# Reading the interface between a minibinder and a SET domain-containing protein

Let's begin with a tyrosine. It sits on a helix of our target, a SET domain-containing protein, and the starting binder lays aromatic rings against it. From there, the site runs across a mix of hydrophobic and charged side chains to a neighbouring set of strands and loops.

Here is the target, possibly one domain of a larger protein: MDKVYVAVSTIHGNGVFARCAIQEGQRILMIDDSRIVTDDAPLRPENGEYEHHCDYVEKGKVILMQEPERSINHSCDPNVYIRQVAGVRYVYAMRAIHAEEELTFDYCINGYGDGVWHCTCGSPQCRKTIHIDFFQLPREKQREYLPYLDTWFIREFKKKVEEIYKNTSVKP

And here is the starting minibinder, 73 residues long: MREEIEAAARSEDLDVIENMIVEIVDEGTDEDLDRLTRAVARGGDDFLLYVVLALIKDVVKSAGLTYTPPDLQ

Predicted starting complex, target first:
């Protein structure tokens, strides 16, 4: 945890915070995807393992998130994104992040499924009701987030993502 | 590595191309990245090129390196 620390958040519960200034595009931390949730390795509530600790990735794989990444909160105006490189997922800065600033990502980026919750992120851009499905985001948000989609997500939803790409003037 | 780069580009398979990018950043040169980029561009799939350039950018920055893509237009 050389670039981040976990502390009480004003958004929700604990959060993850920058120890120092972080530059746009900088790799911040590695995500530990080693705990895969299956019928043979289910969540164990007696060990503090709950569904809201889980991340959903390619081919329906369910990951029980570990610290510190488990504590990264949602914001409708995020400052980090997730990218897989050679089979390993990392957290990267979307923009410059100041020391002591809370790291947040938009849970809808690379999102698919039917999860819904009421958002209290406090952003002026807060969408209030969050559907964890990238394609249910407002079209303007889909275009804004296009550069931050992970390659596995692009592979699984190629036609839908390509349609967005063809209809946008913003290119990487 | 030259022949492997051309084969990866011709495959148009993001998994194959991703592995090639990582190998180039680990063991190759900027010239190898230029070769991959030009080879993908020659395939004519603009969306594939867009994804490949984004991935190269992320992998190179993650390794603490800098890279300027070649002029393709």
């Amino acid at each position: 945890m050389d670039k981040v620390y976990v502390a009480v958040s004003t958004i929700h519960g604990n959060g993850v915070f920058a120890r120092c200034a972080i530059q746009e595009g900088q790799r911040i931390l590695m995500i530990d995807d080693s705990r895969i949730v299956t019928d043979d390795a289910p969540l164990r509530p007696e060990n503090g393992e709950y569904e809201h600790h889980c991340d959903y990735v390619e081919k329906g794989k369910v990951i029980l998130m570990q610290e510190p990444e488990r504590s990264i909160n949602h914001s409708c105006d995020p400052n980090v994104y997730i990218r897989q490189v050679a089979g390993v997922r990392y957290v990267y800065a979307m923009r410059a992040i100041h020391a002591e600033e809370e790291l947040t990502f938009d849970y809808c980026i690379n999102g698919y499924g039917d999860g819904v919750w009421h958002c209290t992120c406090g952003s002026p851009q807060c969408r209030k009701t969050i559907h964890i499905d990238f394609f249910q985001l407002p079209r303007e948000k889909q275009r804004e987030y296009l550069p931050y989609l992970d390659t596995w997500f692009i592979r699984e939803f190629k036609k839908k993502v390509e349609e967005i790409y063809k209809n946008t003037s913003v290119k990487p | 590595m030259r022949e492997e780069i051309e084969a990866a580009a011709r495959s148009e398979d993001l998994d194959v191309i991703e592995n090639m990018i990582v190998e180039i950043v680990d063991e190759g040169t900027d010239e190898d990245l230029d070769r991959l980029t030009r080879a993908v561009a020659r395939g004519g799939d603009d969306f594939l090129l867009y994804v490949v350039l984004a991935l190269i950018k992320d992998v190179v920055k993650s390794a603490g390196l800098t890279y300027t893509p070649p002029d393709l237009q």

The binder faces the target mainly through its second and fourth helices. Each trial makes one substitution in the best design so far, which we call the baseline. Nobody has measured binding here, so every structure and outcome we discuss is a computed prediction.

## 1. Aspartate in place of Glu18

We start on the binder's second helix, where Glu18 hydrogen-bonds to the backbone of the target's Ala86. Aspartate keeps the charge on a shorter side chain. The predicted effect is strongly positive, and Asp18 enters the baseline.

The backbone bond survives, and the aspartate also rests against the target's Val85. Perhaps it fits this stretch of the target more snugly than glutamate does.

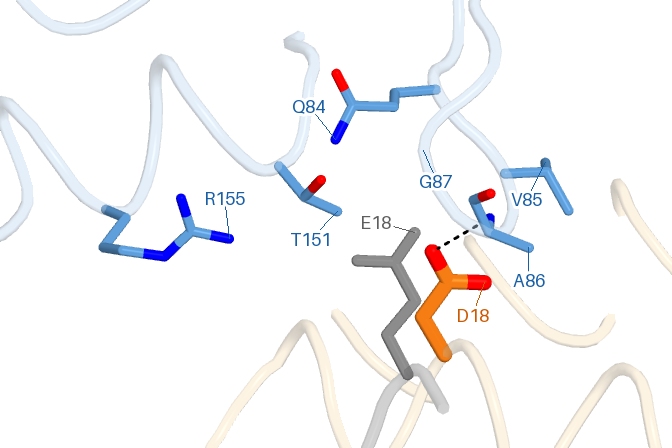
Aspartate (orange) in place of Glu18 (gray), with target residues including Val85 and Ala86 in blue. Only one of the repeated predictions is pictured each time, with dashes for its possible hydrogen bonds; the text counts only contacts that most of the models share.

## 2. Leucine in place of Tyr50

Over on the fourth helix, the binder's Tyr50 lies against Leu146, Tyr165 and Pro172 of the target. With leucine there, the modelled interaction gets much weaker, so we keep the tyrosine.

The variant has no reliable predicted placement for us to inspect. A reasonable inference is that leucine, although hydrophobic, cannot span the surface that the broad ring covers.

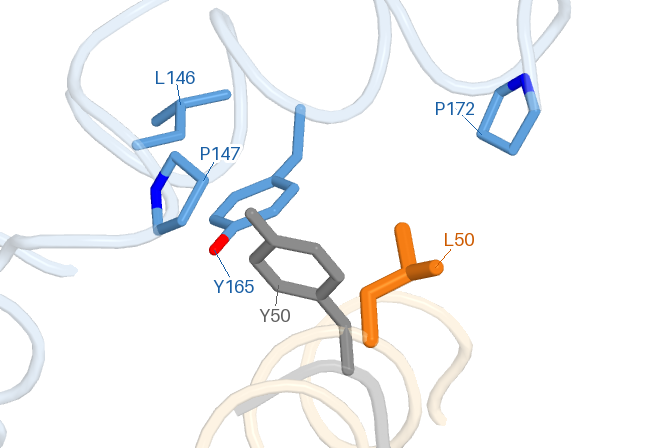
Leucine in place of Tyr50, shown with the target's Leu146, Pro147, Tyr165 and Pro172.

## 3. Glutamate in place of Asp45

Asp45 sits in a binder loop, close to another negative charge, the target's Glu162. Lengthening it to glutamate is predicted to diminish binding sharply, and Asp45 stays.

Again, the prediction settles on no dependable arrangement. The longer side chain may bring the like charges closer together, but that remains a guess.

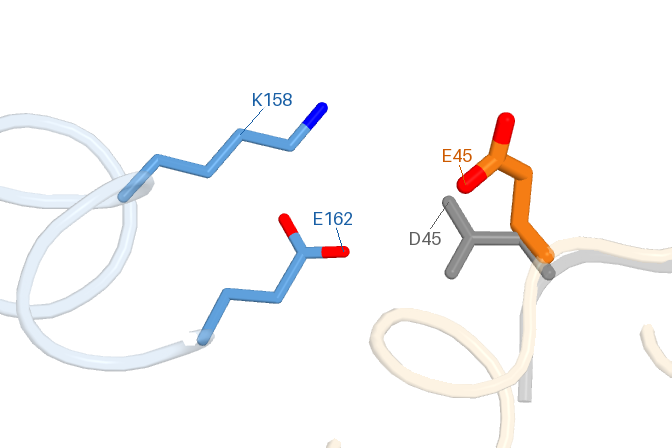
Glutamate in place of Asp45, shown with the target's Lys158 and Glu162.

## 4. Asparagine in place of Leu14

Leu14, on the binder's second helix, only grazes the target's Thr151, Ile154 and Arg155. Asparagine is similar in size, but polar. This variant underperforms badly in silico, and we set it aside.

Its position on the target is too uncertain to describe. Possibly even light hydrophobic contact matters here, since an amide pays a price for leaving water unless it finds hydrogen-bond partners.

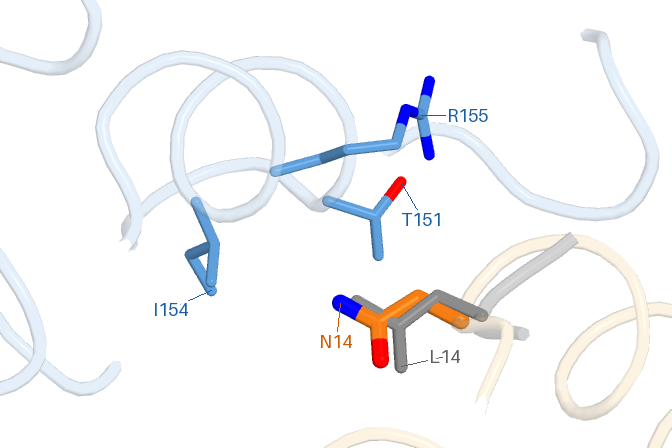
Asparagine in place of Leu14, with Thr151, Ile154 and Arg155 of the target.

## 5. Asparagine in place of Asp58

Now consider Asp58 on the binder's fourth helix. It nestles among the target's Tyr81, Arg83 and Tyr92, with a hydrogen bond to Tyr81 and a salt bridge to Arg83. Asparagine keeps the shape and removes the charge. The predicted effect is strongly negative, leaving the baseline unchanged.

No trustworthy complex emerges. In this baseline, the salt bridge may be needed to hold the binder in position.

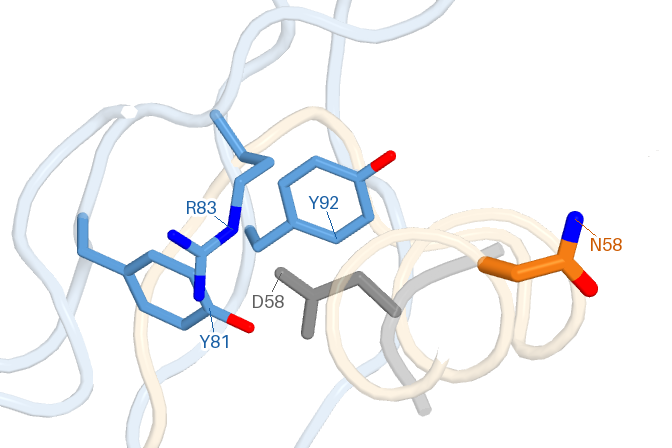
Asparagine in place of Asp58, with the variant laid onto the earlier design's pose beside the target's Tyr81, Arg83 and Tyr92.

## 6. Aspartate in place of Ser62

A turn further along, the binder's Ser62 touches the target's Arg27 and hydrogen-bonds to its Tyr92. When we put aspartate here, the modelled interaction gets weaker, and serine is retained.

Aspartate does form a salt bridge with Arg27, but the bond to Tyr92 is gone. Apparently the new charge pair does not repay what the small hydroxyl provides.

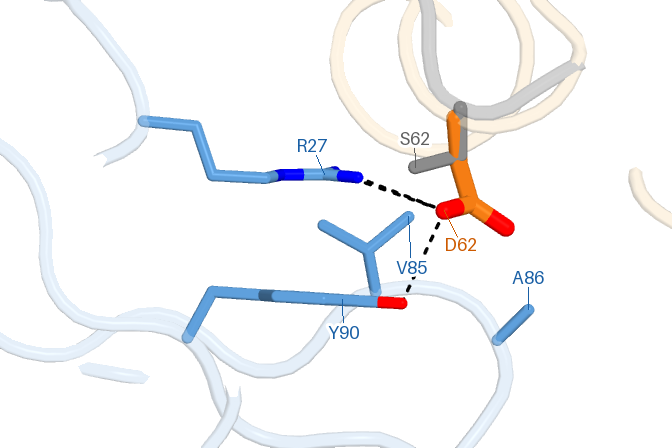
Aspartate in place of Ser62, with the old binder laid onto the new pose near the target's Arg27, Val85, Ala86 and Tyr90.

## 7. Glutamate in place of Leu55

Leu55, also on the binder's fourth helix, leans against the target's Arg83. Glutamate would offer that arginine an opposite charge. The substitution is predicted to diminish binding, and we do not carry it forward.

No salt bridge appears. Glutamate merely skims the target's Arg83, Gln84, Val85 and Thr151, while the binder's Asp18 loses its contact with Val85. The likely cost is packing given up with little in return.

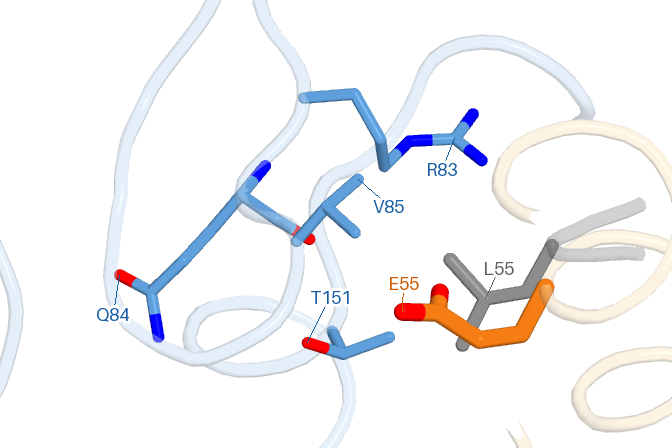
Glutamate in place of Leu55, shown with the target's Arg83, Gln84, Val85 and Thr151.

## 8. Glutamine in place of Asp15

Back on the second helix, the binder's Asp15 makes a salt bridge with the target's Arg155. Its neutral replacement, glutamine, underperforms in silico, so Asp15 remains.

The glutamine has only glancing contact with the arginine. The simplest reading is that the charge pairing is useful here.

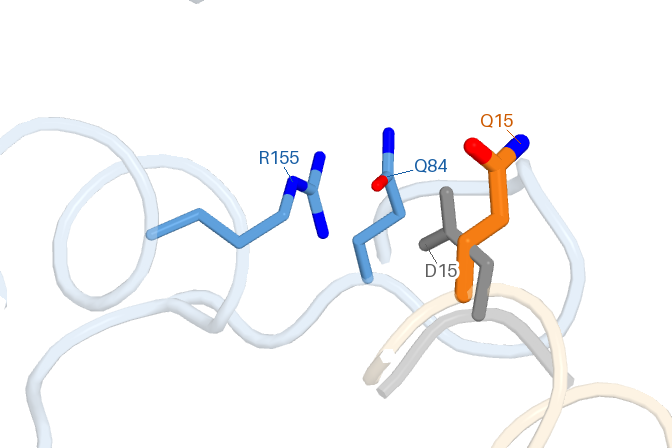
Glutamine in place of Asp15, alongside the target's Gln84 and Arg155.

## 9. Proline in place of Asp46

Asp46 begins the binder's fourth helix and just brushes the target's Tyr165. Proline restricts the backbone and is often tolerated at the start of a helix. Here its predicted effect is negative, and the baseline stands.

Proline brushes the same tyrosine, so the contacts do not explain the difference.

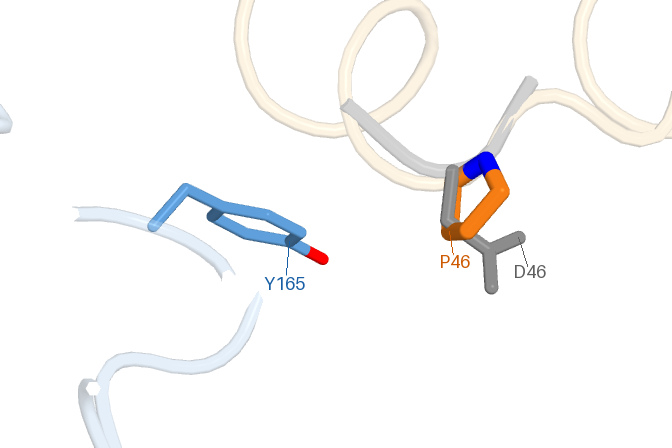
Proline in place of Asp46, next to the target's Tyr165.

## 10. Isoleucine in place of Lys61

Lys61, on the binder's fourth helix, rests against Gly25 in a target loop. With isoleucine, which is branched and uncharged, the modelled interaction gets weaker. We keep the lysine.

Isoleucine still reaches Gly25, so that contact offers no explanation. Losing a positive charge near the target's Glu24 might contribute.

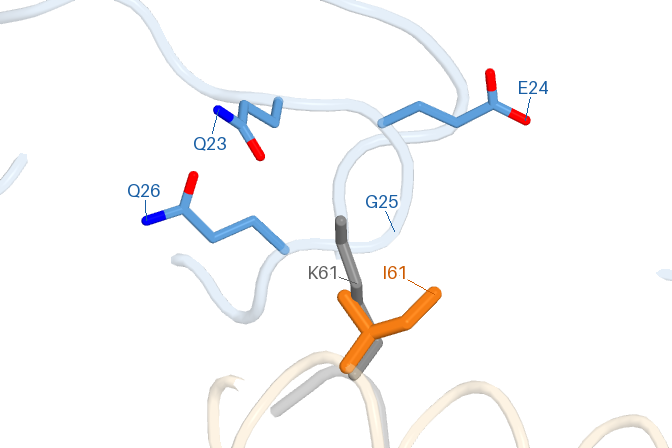
Isoleucine in place of Lys61, with the target's Gln23, Glu24, Gly25 and Gln26.

## 11. Tyrosine in place of Phe47

Near the start of the fourth helix, the binder's Phe47 sits against Ile154, Val161, Glu162 and Tyr165 of the target. Tyrosine adds a single hydroxyl. It is predicted to diminish binding greatly, and Phe47 stays.

The new ring touches the same residues, so the cause is not evident from its neighbours. One possibility is that this largely hydrophobic patch has neither room nor a partner for the hydroxyl.

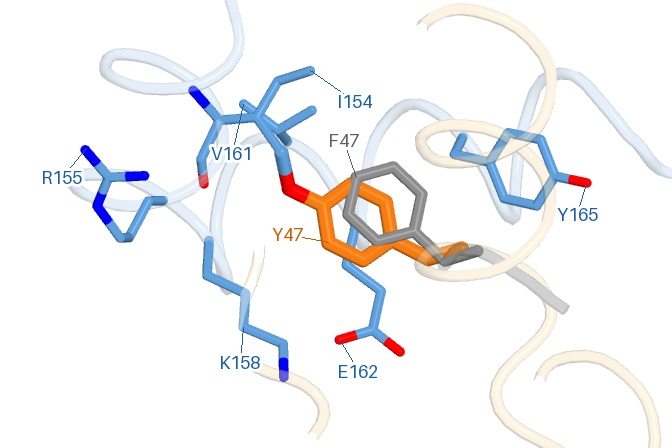
Tyrosine in place of Phe47, among target residues including Ile154, Val161, Glu162 and Tyr165.

## 12. Glutamine in place of Asp18

We return to the binder's Asp18, which touches the target's Val85 and bonds to the backbone of Ala86. Glutamine restores the original length without the charge. It outperforms aspartate in silico, and the baseline now carries Gln18.

Glutamine keeps the Val85 contact, but its hydrogen bond goes to the backbone of the target's Gln84. Elsewhere, the binder's Leu14 settles against the target's Ile154, and the binder's Val59 leaves Val85. Shortness alone therefore cannot be what this position needs. An amide can donate hydrogen bonds as well as accept them, which may suit the target's backbone.

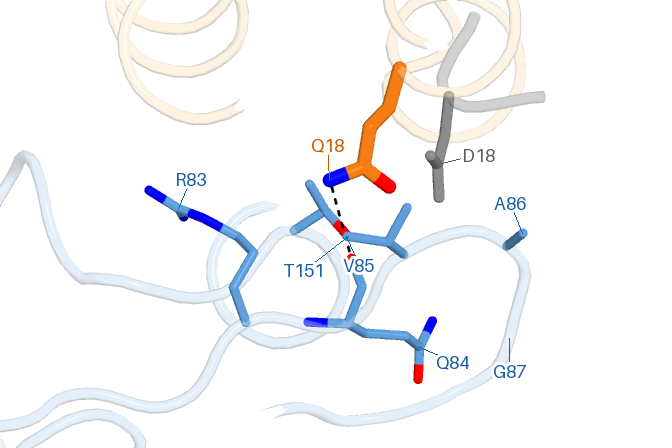
Glutamine in place of Asp18, with target residues including Arg83, Gln84, Val85 and Ala86.

## 13. Phenylalanine in place of Leu55

In this baseline, the binder's Leu55 contacts both Arg83 and Thr151 of the target. Phenylalanine is also hydrophobic, but larger and flatter. The modelled interaction gets far weaker, and leucine keeps its place.

The ring holds on to Thr151 but loses Arg83. The binder's Leu14 also parts from Thr151, although its Ser62 gains a hydrogen bond to the target's Arg27. Taken with the glutamate trial, this suggests that both shape and hydrophobicity matter at position 55.

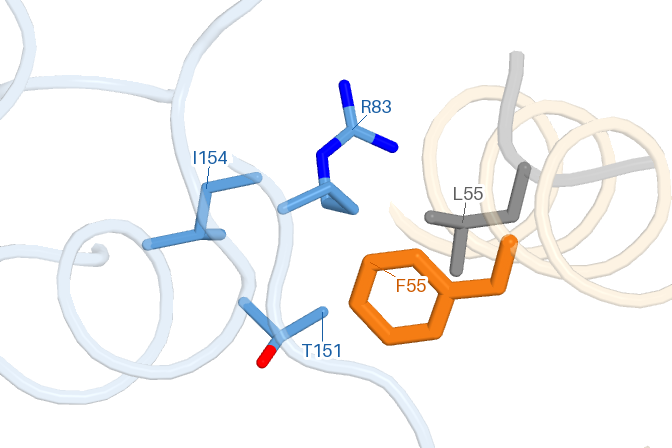
Phenylalanine in place of Leu55, shown with the target's Arg83, Thr151 and Ile154.

## 14. Leucine in place of Phe47

The binder's Phe47 still meets the target's Ile154, Val161, Glu162 and Tyr165, and this time it becomes the smaller leucine. The predicted effect is negative, so the ring is retained.

Leucine no longer reaches Ile154, though it keeps the other neighbours. A new salt bridge between the binder's Asp45 and the target's Lys158 seems not to compensate. Both trials here are consistent with a patch that prefers a large side chain without a polar tip.

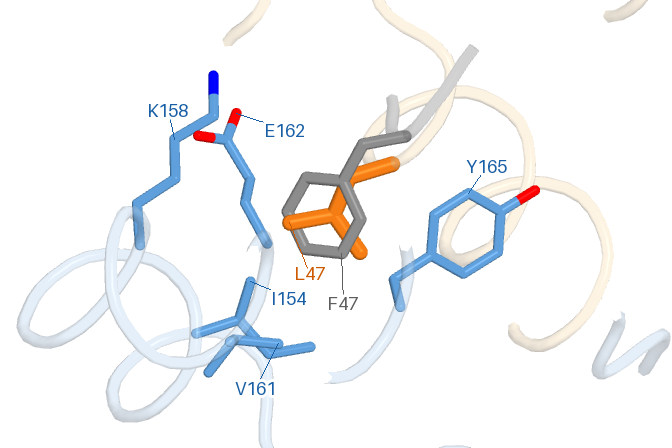
Leucine in place of Phe47, with the target's Ile154, Lys158, Val161, Glu162 and Tyr165.

## 15. Glutamine in place of Leu14

The binder's Leu14 now lies against the target's Thr151 and Ile154. Glutamine, longer and polar, underperforms by a wide margin in silico. Leu14 stays.

The amide makes only faint contact with the target's Thr151, Ile154 and Arg155, and the binder's Leu55 comes away from the target's Arg83. Since asparagine also fares poorly, the loss of hydrophobic character is a likelier cause than length.

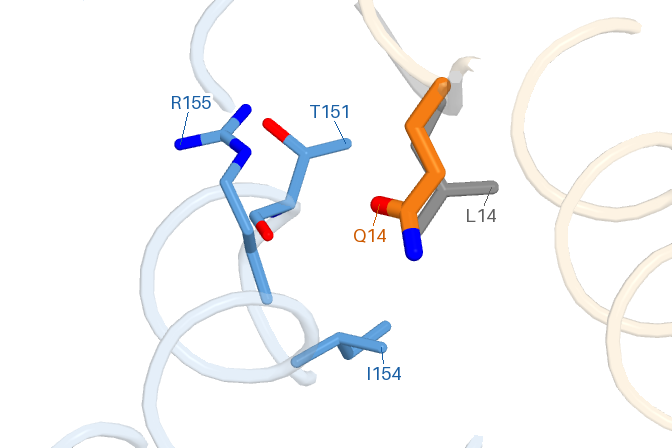
Glutamine in place of Leu14, beside the target's Thr151, Ile154 and Arg155.

## 16. Proline in place of Asp46

Here is a substitution we have seen before, now made with Gln18 present. The binder's Asp46 rests against the target's Tyr165 and hydrogen-bonds to it through the binder's backbone. With proline, the predicted effect is about neutral, and the baseline keeps Asp46.

The backbone bond persists while the close packing drops away. Neither proline trial shows a benefit, and the contacts do not clearly explain why only the earlier one shows a cost.

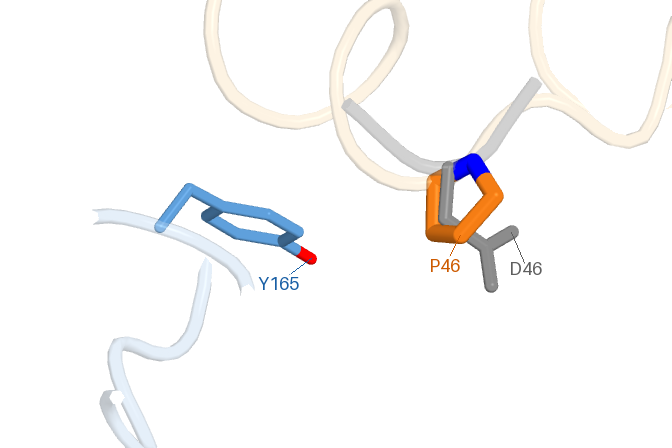
Proline in place of Asp46, drawn with Tyr165 of the target.

## 17. Asparagine in place of Asp58

We also revisit the binder's Asp58, still hydrogen-bonded to the target's Tyr81 and salt-bridged to its Arg83. This time, asparagine is predicted to boost binding greatly, and Asn58 joins the baseline.

Asparagine trades those partners for a hydrogen bond to the backbone of the target's Pro147, which the binder's Ala54 now touches too. The binder's Gln18 leaves the target's Val85 and gains a hydrogen bond to Arg83, while the binder's Leu55 loses contact with that arginine.

Notice that the only sequence difference from trial 5 is glutamine in place of Asp18, so the effect at position 58 depends on position 18. Plausibly, Gln18 takes over as the arginine's partner and frees Asn58 to bond elsewhere.

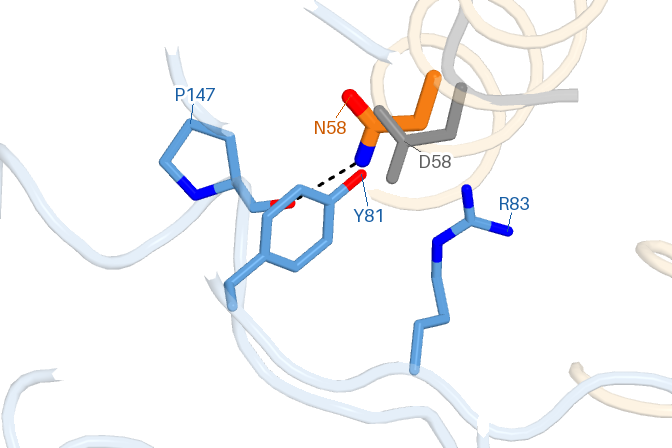
Asparagine in place of Asp58, shown with the target's Tyr81, Arg83 and Pro147.

## What this target wants from a binder

The best design overall has glutamine in place of Glu18 and asparagine in place of Asp58, and it far outperforms the start in silico, with a confidently predicted interface.

Here is its sequence: MREEIEAAARSEDLDVIQNMIVEIVDEGTDEDLDRLTRAVARGGDDFLLYVVLALIKNVVKSAGLTYTPPDLQ

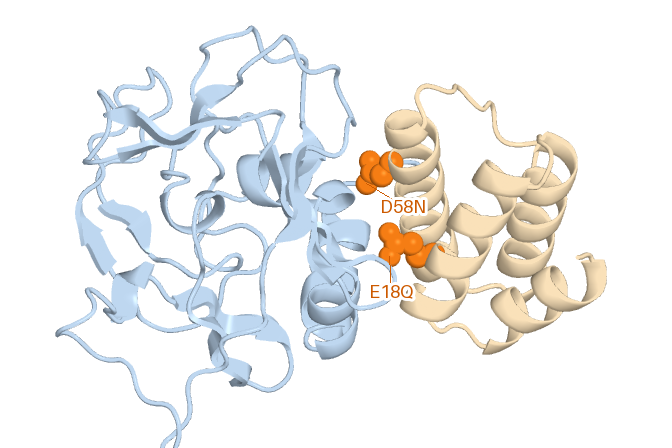
The whole final complex, with the target in pale blue, the binder in pale orange and the side chains that differ from the start as orange spheres.

Against the target's helices, the predictions favor well-fitted hydrophobic side chains. The binder's Phe47 and Tyr50 both meet Tyr165, the target tyrosine we began with. The binder's Leu14 and Leu55 lie against the target's Thr151, and its Val51, never varied, lies against the target's Ile154.

Among the polar positions, they favor Gln18 and Asn58 together, each bonding to the target's backbone, with Gln18 also engaging the target's Arg83. They also favor keeping the binder's Asp15 opposite the target's Arg155, its Lys61 paired with the target's Glu24, and its small Ser62 beside the target's Tyr92.

The binder changes they disfavor are amides at 14, an acid or a bulky ring at 55, leucine for either aromatic, a hydroxyl at 47 and a longer acid at 45. Proline at 46 offers no gain. Finally, the predictions support asparagine at 58 alongside Gln18 but not alongside Asp18, so those positions are best chosen together.